Scientist: The target is a restriction endonuclease domain-containing protein from Kosmotoga: MNLEPNNEKPKIEESLVKGIASALQKAPIRSAERIYLSDLWVITSLPEDLIIEVLSKNIFELPEGVKCVIDDRHRKKRVIYPKDQKNNVENGKHDQSDN

The starting antibody Fv, numbered sequentially along each chain, is: VH: QVQLPESGPRLVKPSETLSLTCSVSGESISSGYYLWTWIRQHPGKGLEWIGNINYAGNTNYSPSLKTRLTISIDTSKNQFYLRLNSATAADTAVYYCARIVLGGYSRRPDSYGKAVWGQGTTVTVSS VL: DIVMTQSPLSLPVTPGEPASISCRSSQSFSYVFANTYLDWYLQKPGQSPQLLIYLGSNRASGVPDRFSGSGSGTYFTLKISRVEAEDVGVYYCMQLLMPPVTFGQGTKVEIK

Here is the predicted structure of the unmutated complex.
Amino acid sequence: MNLEPNNEKPKIEESLVKGIASALQKAPIRSAERIYLSDLWVITSLPEDLIIEVLSKNIFELPEGVKCVIDDRHRKKRVIYPKDQKNNVENGKHDQSDN
Amino acid sequence: QVQLPESGPRLVKPSETLSLTCSVSGESISSGYYLWTWIRQHPGKGLEWIGNINYAGNTNYSPSLKTRLTISIDTSKNQFYLRLNSATAADTAVYYCARIVLGGYSRRPDSYGKAVWGQGTTVTVSS
Amino acid sequence: DIVMTQSPLSLPVTPGEPASISCRSSQSFSYVFANTYLDWYLQKPGQSPQLLIYLGSNRASGVPDRFSGSGSGTYFTLKISRVEAEDVGVYYCMQLLMPPVTFGQGTKVEIK
């Protein structure tokens, strides 16, 4: 019997990536061509901080018509995917959400 | 004072459906980032997760039970339900419902550490 | 599935002495994750489980400071600095990193 449980690839990460990729294709497209983090939570039941971490460390294909994924937990909504968009913070600095 | 009493028949005949209700009091079942969860404990054994449902109706099921299992939610009655088809003696256990905390910090910083369990209900599957 | 393995399964203790329970996961929790999605529960005799520690190291409300949780990767520990008679029961670790949610087998703590 093989007792080396950690000799495999990170299977947890692979499963999380697959689950989040599937959720991205199912999520509602919000105004300004965005997907909300909270909708990914609704679909996956994964902790939102875990979703953010997996998005930050992996490459995902966004559905047609989607520009980014937004952390909608705060008044200061920020882009959490793609991770290359450093200037996207500027797009969210005016707090004009309809809440 | 959130409470989660379980209710339903205590004796189920083999091949029949085991059906339980968790009635949530003290808060709305649709508030917060919670997993509304069923867990069971066989006599003299440890805890076994059955499955969960969130306020939007999305479910995750134990793979060993998935083909027989339905968990549903009725937010207007503040209840969620367990249905396990084709019961056998192996389904004899104490069944718990629980509110398990899962979610983001900004919406729910005071919800971590606030898991709540029901008192448990014993279901016996026997002819 | 993430398998959680507890040790020891039975832990006789003398009141006033420290106790330590470990929980090992079949897959690492800390590879890419900022939080430790592992909770500890105590089930006292005849009662439903009650939360002691959440997210690896945080005490739930009302839990005495003699309880502490730590660990990362694949090894996690619950410590009781000075066991009291009311601490008897079965202790479980539970992972909620990803479905299926899984528990350790339990550690029965009892007064010797």
């Amino acid at each position: 019997m093989n007792l080396e449980p950690n000799n495999e690839k990170p299977k947890i990460e692979e499963s999380l990536v697959k689950g989040i990729a599937s959720a991205l294709q199912k999520a509602p497209i919000r105004s300004a061509e965005r997907i909300y983090l909270s909708d990914l939570w609704v679909i996956t039941s994964l902790p939102e901080d875990l979703i953010i971490e997996v998005l930050s460390k992996n490459i995902f294909e966004l559905p047609e018509g989607v520009k980014c994924v937004i952390d909608d937990r705060h008044r200061k909504k920020r882009v959490i995917y793609p991770k290359d968009q450093k200037n996207n913070v500027e797009n969210g600095k005016h707090d004009q959400s309809d809440n | 004072q959130v409470q989660l009493p379980e209710s339903g028949p205590r004796l189920v005949k083999p091949s029949e459906t085991l059906s339980l209700t968790c009635s949530v009091s003290g808060e709305s079942i649709s508030s917060g980032y919670y997993l509304w969860t069923w867990i069971r404990q066989h006599p003299g054994k440890g805890l076994e997760w059955i499955g969960n449902i969130n306020y939007a109706g999305n479910t995750n099921y134990s793979p060993s039970l998935k083909t027989r299992l339905t968990i549903s939610i009725d937010t207007s009655k503040n209840q969620f339900y367990l249905r396990l088809n084709s019961a056998t003696a192996a389904d004899t256990a104490v069944y718990y419902c629980a509110r398990i905390v899962l979610g983001g910090y900004s919406r729910r910083p005071d919800s971590y550490g606030k898991a709540v369990w029901g008192q448990g209900t014993t279901v016996t599957v026997s002819s | 599935d993430i398998v959680m393995t507890q040790s020891p399964l039975s832990l006789p203790v003398t009141p006033g002495e420290p106790a330590s329970i470990s929980c090992r996961s079949s897959q690492s929790f800390s590879y890419v994750f900022a939080n430790t999605y592992l909770d500890w529960y105590l089930q006292k005799p005849g009662q439903s489980p009650q939360l002691l520690i959440y997210l690896g190291s945080n005490r739930a409300s009302g839990v005495p400071d003699r309880f502490s949780g730590s660990g990362s990767g694949t090894y996690f520990t619950l410590k009781i600095s000075r066991v009291e008679a009311e601490d008897v029961g079965v202790y479980y670790c539970m992972q909620l990193l990803m479905p299926p949610v899984t528990f350790g087998q339990g550690t029965k703590v009892e007064i010797k």

Every structure and binding effect here is inferred by computation, not observed.

Round one is heavy Y33N/G103I. Y33 in CDR-H1 rests against target W41, and G103 in CDR-H3 grazes target E48. What happens to complex formation?

Colleague: It is predicted to be disfavoured, so the starting design remains the incumbent. No reliable pose emerges, though losing an aromatic partner for target W41 may contribute.

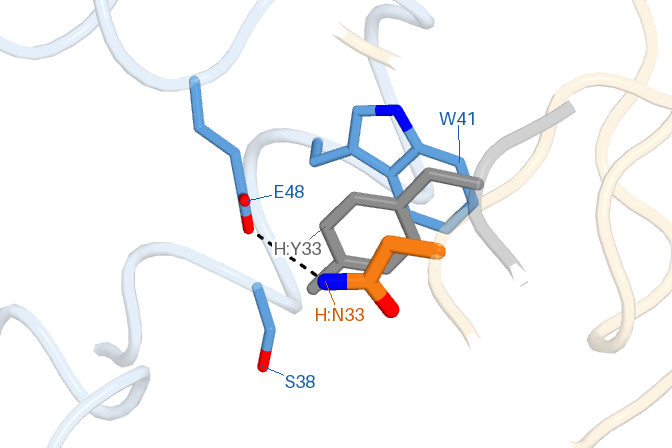
Heavy Y33N near target S38, W41 and E48, with old side chains gray, new ones orange and target residues blue. In every panel, a dashed line is a polar contact in that particular model; the text goes by what most predictions agree on, which may be fewer bonds.

Scientist: In heavy N58V/L102Q, N58 in CDR-H2 contacts target V42, and L102 contacts target P47. What does the pair do to affinity?

Colleague: It raises predicted affinity greatly and becomes the incumbent. Heavy V58 offers target V42 a nonpolar neighbour. Heavy Q102 keeps the P47 contact and hydrogen-bonds to target W41 and the S45 backbone. Heavy N60 also replaces heavy N54 in bonding to S45. Better-matched chemistry at both sites is plausible, but neither mutation is isolated.

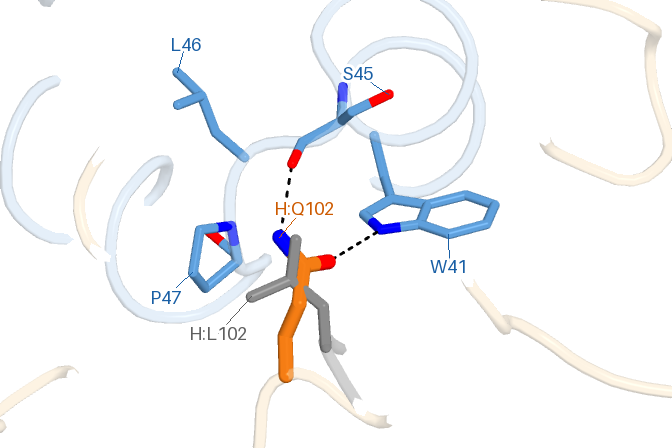
Heavy L102Q with target W41, S45, L46 and P47.

Scientist: Next is heavy L35N/light L97F. L35 brushes target W41 and S45, while L97 in CDR-L3 meets target I12 and L50. How does it fare against the incumbent?

Colleague: It fares worse in the predictions. Heavy N35 bonds to target S45 and light F97 adds target L16, but heavy N54 and Q102 lose their contacts with target W41, which may outweigh those gains.

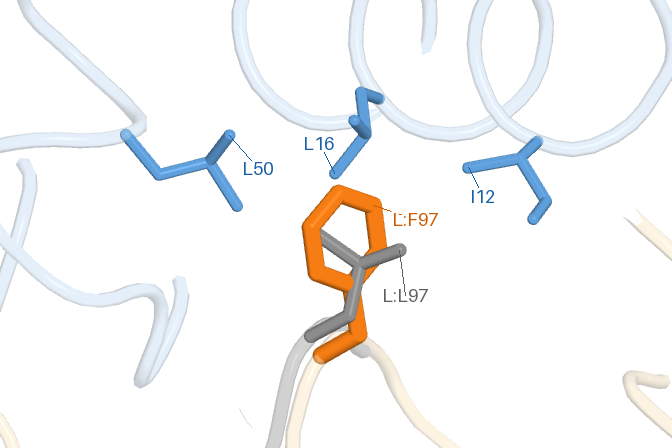
Light L97F with target I12, L16 and L50.

Scientist: What verdict would you give heavy L35I/light L97F, at the same positions?

Colleague: Unfavourable; predicted binding goes down. Heavy I35 remains peripheral, and light F97 touches only target I12. Both rounds share the phenylalanine, so its bulk is a suspect, though it never appears alone.

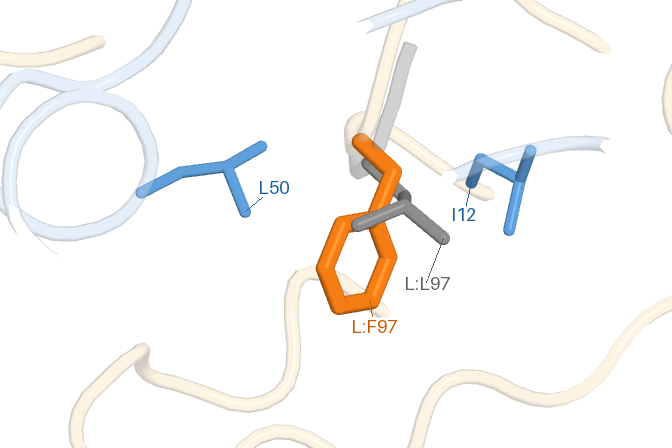
Light L97F with target I12 and L50.

Scientist: Heavy L35K/light F33V revisits L35 and replaces a CDR-L1 residue whose backbone bonds to target E53. What is the outcome for complex formation?

Colleague: It is predicted to be about unaffected, and the incumbent stays. Heavy K35 lies against target W41 and bonds to S45, while light V33 keeps the backbone bond, which needs no particular side chain. Heavy N54 and Y55 lose target W41, perhaps cancelling the gains.

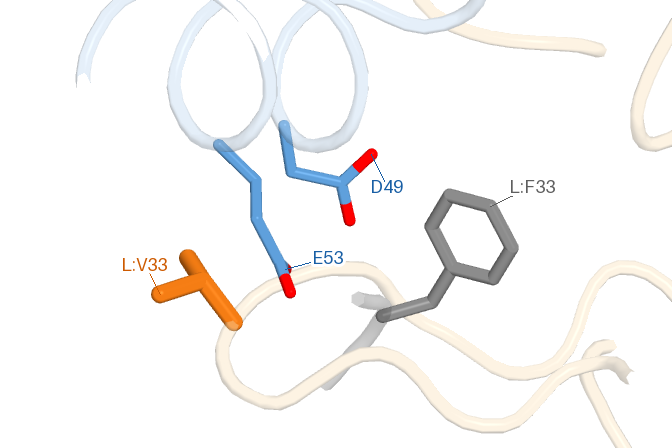
Light F33V with target D49 and E53, the old binder overlaid on the new pose.

Scientist: In heavy A56N/light A34L, the alanines only skim target V42 and E53, respectively. How does affinity respond?

Colleague: Predicted affinity drops sharply. The complex cannot be placed with confidence, so contacts offer no explanation.

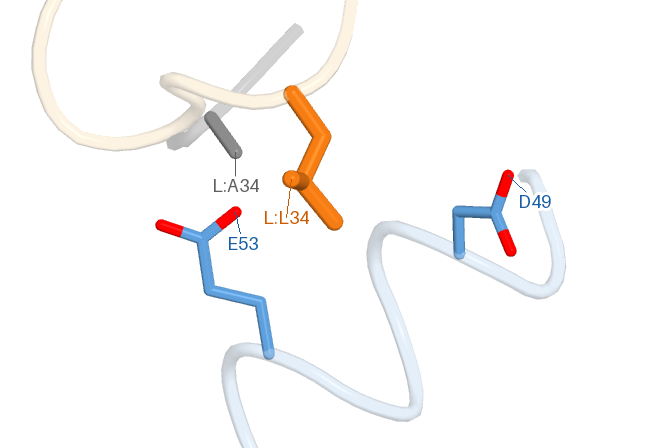
Light A34L near target D49 and E53.

Scientist: Now heavy Q102E/light Y31G. Q102 engages target W41, S45 and P47, and Y31 leans on target E13. How does this compare?

Colleague: It is predicted to fare worse. Heavy E102 still bonds to target W41 but loses the S45 backbone, probably because glutamate lacks glutamine's hydrogen-bond donor. Light G31 makes no lasting contact, so either mutation could matter.

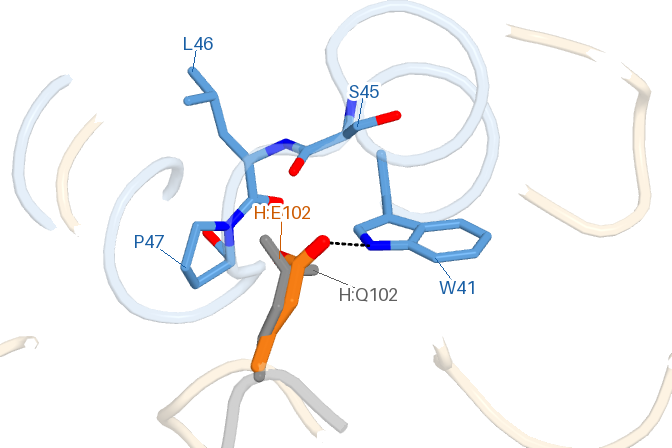
Heavy Q102E with target W41, S45, L46 and P47.

Scientist: Light V32H/A34H replaces residues at the fringe of target E53. Your verdict?

Colleague: Neutral; predicted binding is about flat, and the incumbent stands. Light H32 bonds to target K57 and light H34 to target E53, both through backbone, so the rings themselves may add little.

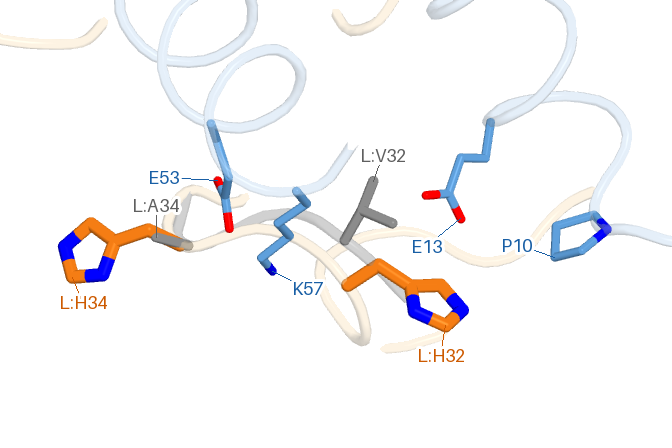
Light V32H/A34H with target P10, E13, E53 and K57.

Scientist: Take heavy Y105S/light Y37K. Y105 makes a backbone bond with target D49, while Y37 covers target P47 and L50 and bonds to the latter's backbone. What do you expect for complex formation?

Colleague: It is predicted to be disfavoured. Heavy S105 only grazes target E48 and R73, and light K37 retains just target P47. Lysine is probably a poor substitute for a ring on this nonpolar patch.

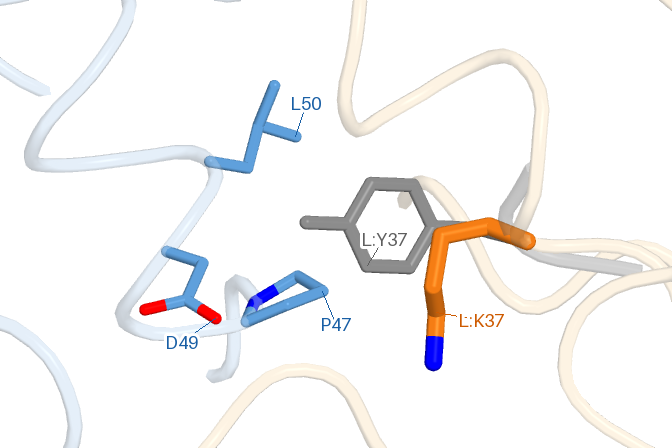
Light Y37K with target P47, D49 and L50.

Scientist: Heavy Q102P/R107H changes Q102 again, along with an arginine that salt-bridges target D72 and touches R73. What happens to affinity?

Colleague: The pair lowers predicted affinity. Heavy P102 keeps target P47 but cannot supply glutamine's hydrogen bonds. Heavy H107, shorter and mostly neutral, loses the salt bridge. Either loss could be responsible.

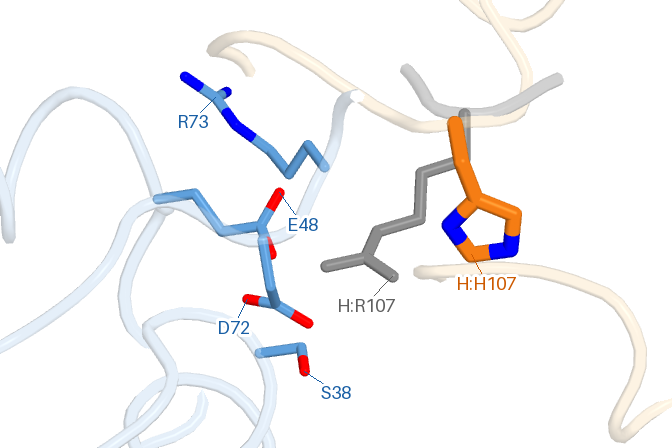
Heavy R107H with target S38, E48, D72 and R73.

Scientist: In heavy Y34S/L35P, both original residues lightly touch target W41, and L35 also brushes S45. How does that variant fare?

Colleague: Far worse, by prediction, with no dependable pose. Proline and the loss of a large ring might distort CDR-H1, but that is conjecture.

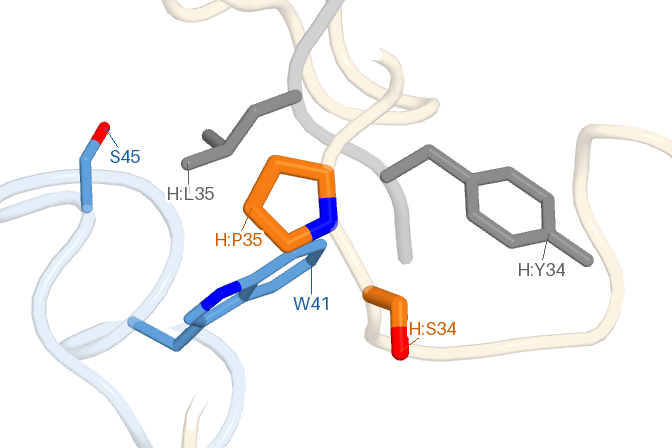
Heavy Y34S/L35P near target W41 and S45.

Scientist: Light Y31G/F33W alters the tyrosine against target E13 and the phenylalanine backbone-bonded to target E53. What is the verdict?

Colleague: Neutral; predicted binding hardly moves, so the incumbent is kept. Light W33 spreads across target I12, E13, L16, L50, E53 and V54, while light G31 scarcely reaches E13. The larger ring may simply compensate for the missing one.

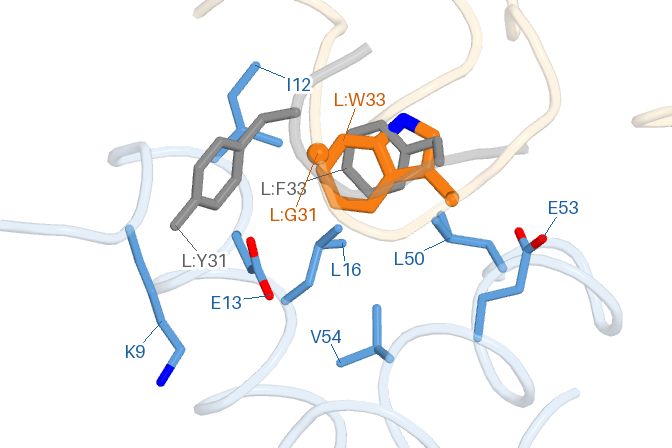
Light Y31G/F33W with target I12, E13, L16, L50, E53 and V54.

Scientist: Heavy R107K/light Y37R replaces the partner of target D72 and the ring over target P47 and L50. Where does that leave complex formation?

Colleague: It is predicted to be strongly disfavoured. Heavy K107 finds no stable contact despite keeping the charge, and light R37 loses target L50, as lysine did. Heavy N60 and Q102 also lose their bonds to target S45 and W41, respectively, suggesting a wider disturbance.

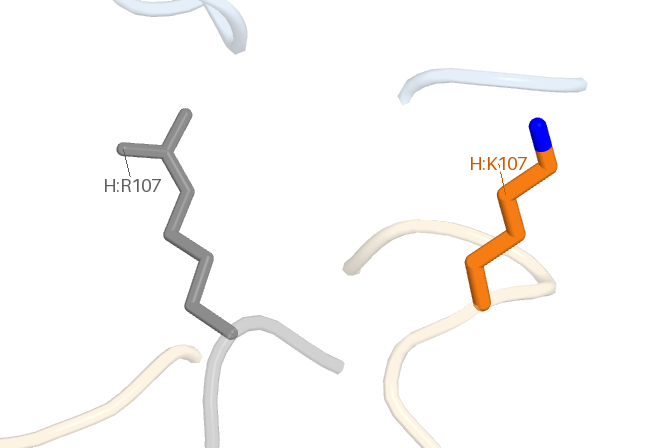
Heavy R107K, with the old binder overlaid on the new pose and no target residue near enough to draw.

Scientist: In heavy N54H/light Y31D, N54 touches target W41 and bonds to the V42 backbone, while Y31 contacts target E13. What is the effect on affinity?

Colleague: Predicted affinity falls steeply. Heavy H54 touches target W41 and V42 but lacks the hydrogen bond. Light D31 loses contact, possibly repelled by the acidic target E13.

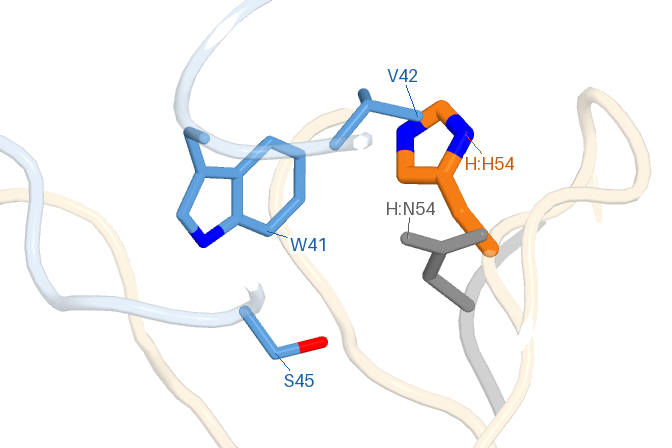
Heavy N54H with target W41, V42 and S45.

Scientist: Light V32L/A34V returns to the residues skirting target E53. How does it fare against the incumbent?

Colleague: It is predicted to fare better and becomes the incumbent. Light L32 stays marginal, but light V34 nestles against target D49, L50 and E53. Light N35 gains hydrogen bonds to D49, and light Y31 moves from target E13 to L50. A compact branched side chain may seat the loop better, though the mutations share the credit.

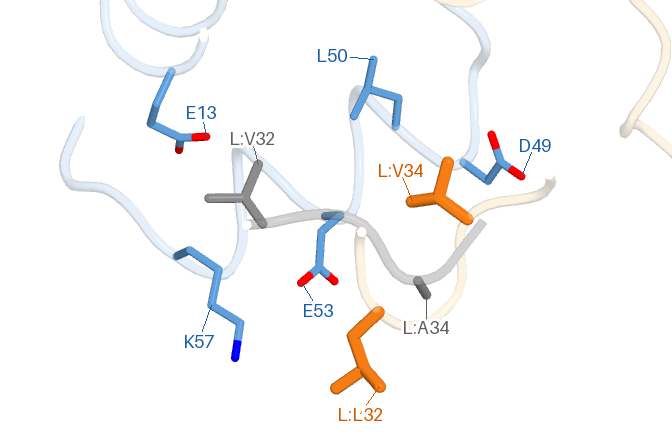
Light V32L/A34V with target E13, D49, L50, E53 and K57.

Scientist: And heavy S111P/light V34E? S111 in CDR-H3 has no steady contact, while V34 sits against target D49, L50 and E53.

Colleague: Unfavourable; predicted binding goes down. Heavy P111 stays off the target. Light E34 makes only a backbone bond with target E53, and light N35 loses its bonds to target D49. Glutamate between those acids probably meets repulsion, although the proline could also affect its own loop.

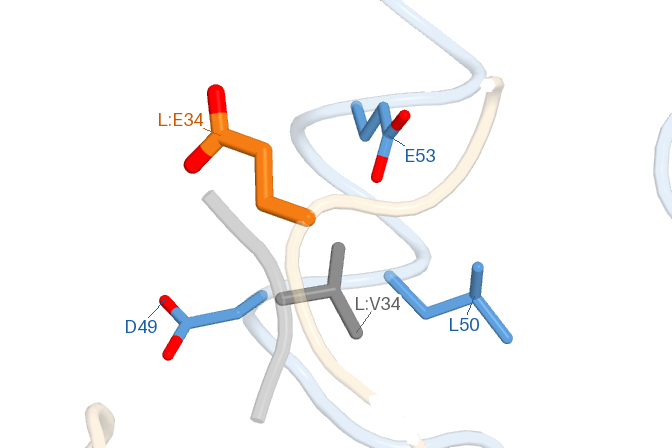
Light V34E with target D49, L50 and E53.

Scientist: Which design is best overall?

Colleague: The one carrying heavy N58V/L102Q and light V32L/A34V. It is predicted to bind far better than the start, with moderate confidence in its interface. Its sequence is: VH: QVQLPESGPRLVKPSETLSLTCSVSGESISSGYYLWTWIRQHPGKGLEWIGNINYAGVTNYSPSLKTRLTISIDTSKNQFYLRLNSATAADTAVYYCARIVQGGYSRRPDSYGKAVWGQGTTVTVSS VL: DIVMTQSPLSLPVTPGEPASISCRSSQSFSYLFVNTYLDWYLQKPGQSPQLLIYLGSNRASGVPDRFSGSGSGTYFTLKISRVEAEDVGVYYCMQLLMPPVTFGQGTKVEIK

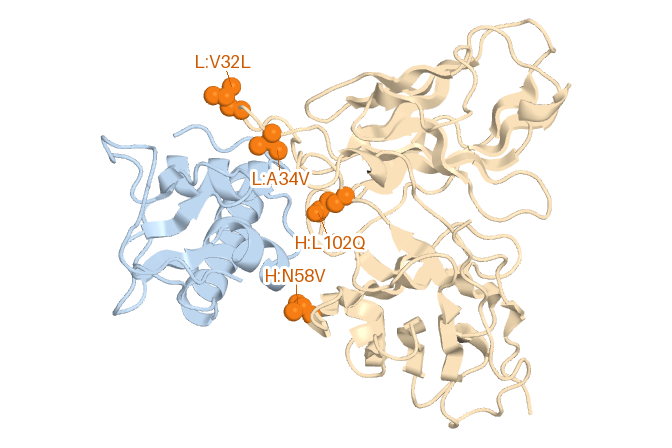
The final complex, target pale blue and binder pale orange, with side chains that differ from the start as orange spheres.

Scientist: So what does this target want from a binder?

Colleague: The predictions favour nonpolar cover with well-placed neutral hydrogen bonders. Around target W41, V42 and I43, that means aromatic heavy Y33 and Y55 and aliphatic heavy L35 and V58. Amides supply the bonds: heavy N54 to the V42 backbone, N60 to S45, and Q102 to W41 and the S45 backbone.

On the light chain, the predictions favour rings at Y31 and Y37, compact V34 and polar N35 around target P47, D49, L50 and E53. Light I2, Q27, L97 and M98 help cover target I12, L16 and L50. Light 32 and 33 appear more tolerant.

They argue against acids at light 31, light 34 or heavy 102, bases at light 37, phenylalanine at light 97, and proline at heavy 35 or 102. Replacing heavy Y33, N54 or R107 also looks risky, although R107 is not among the final contacts. Since every mutation comes paired with another, these preferences remain inferences.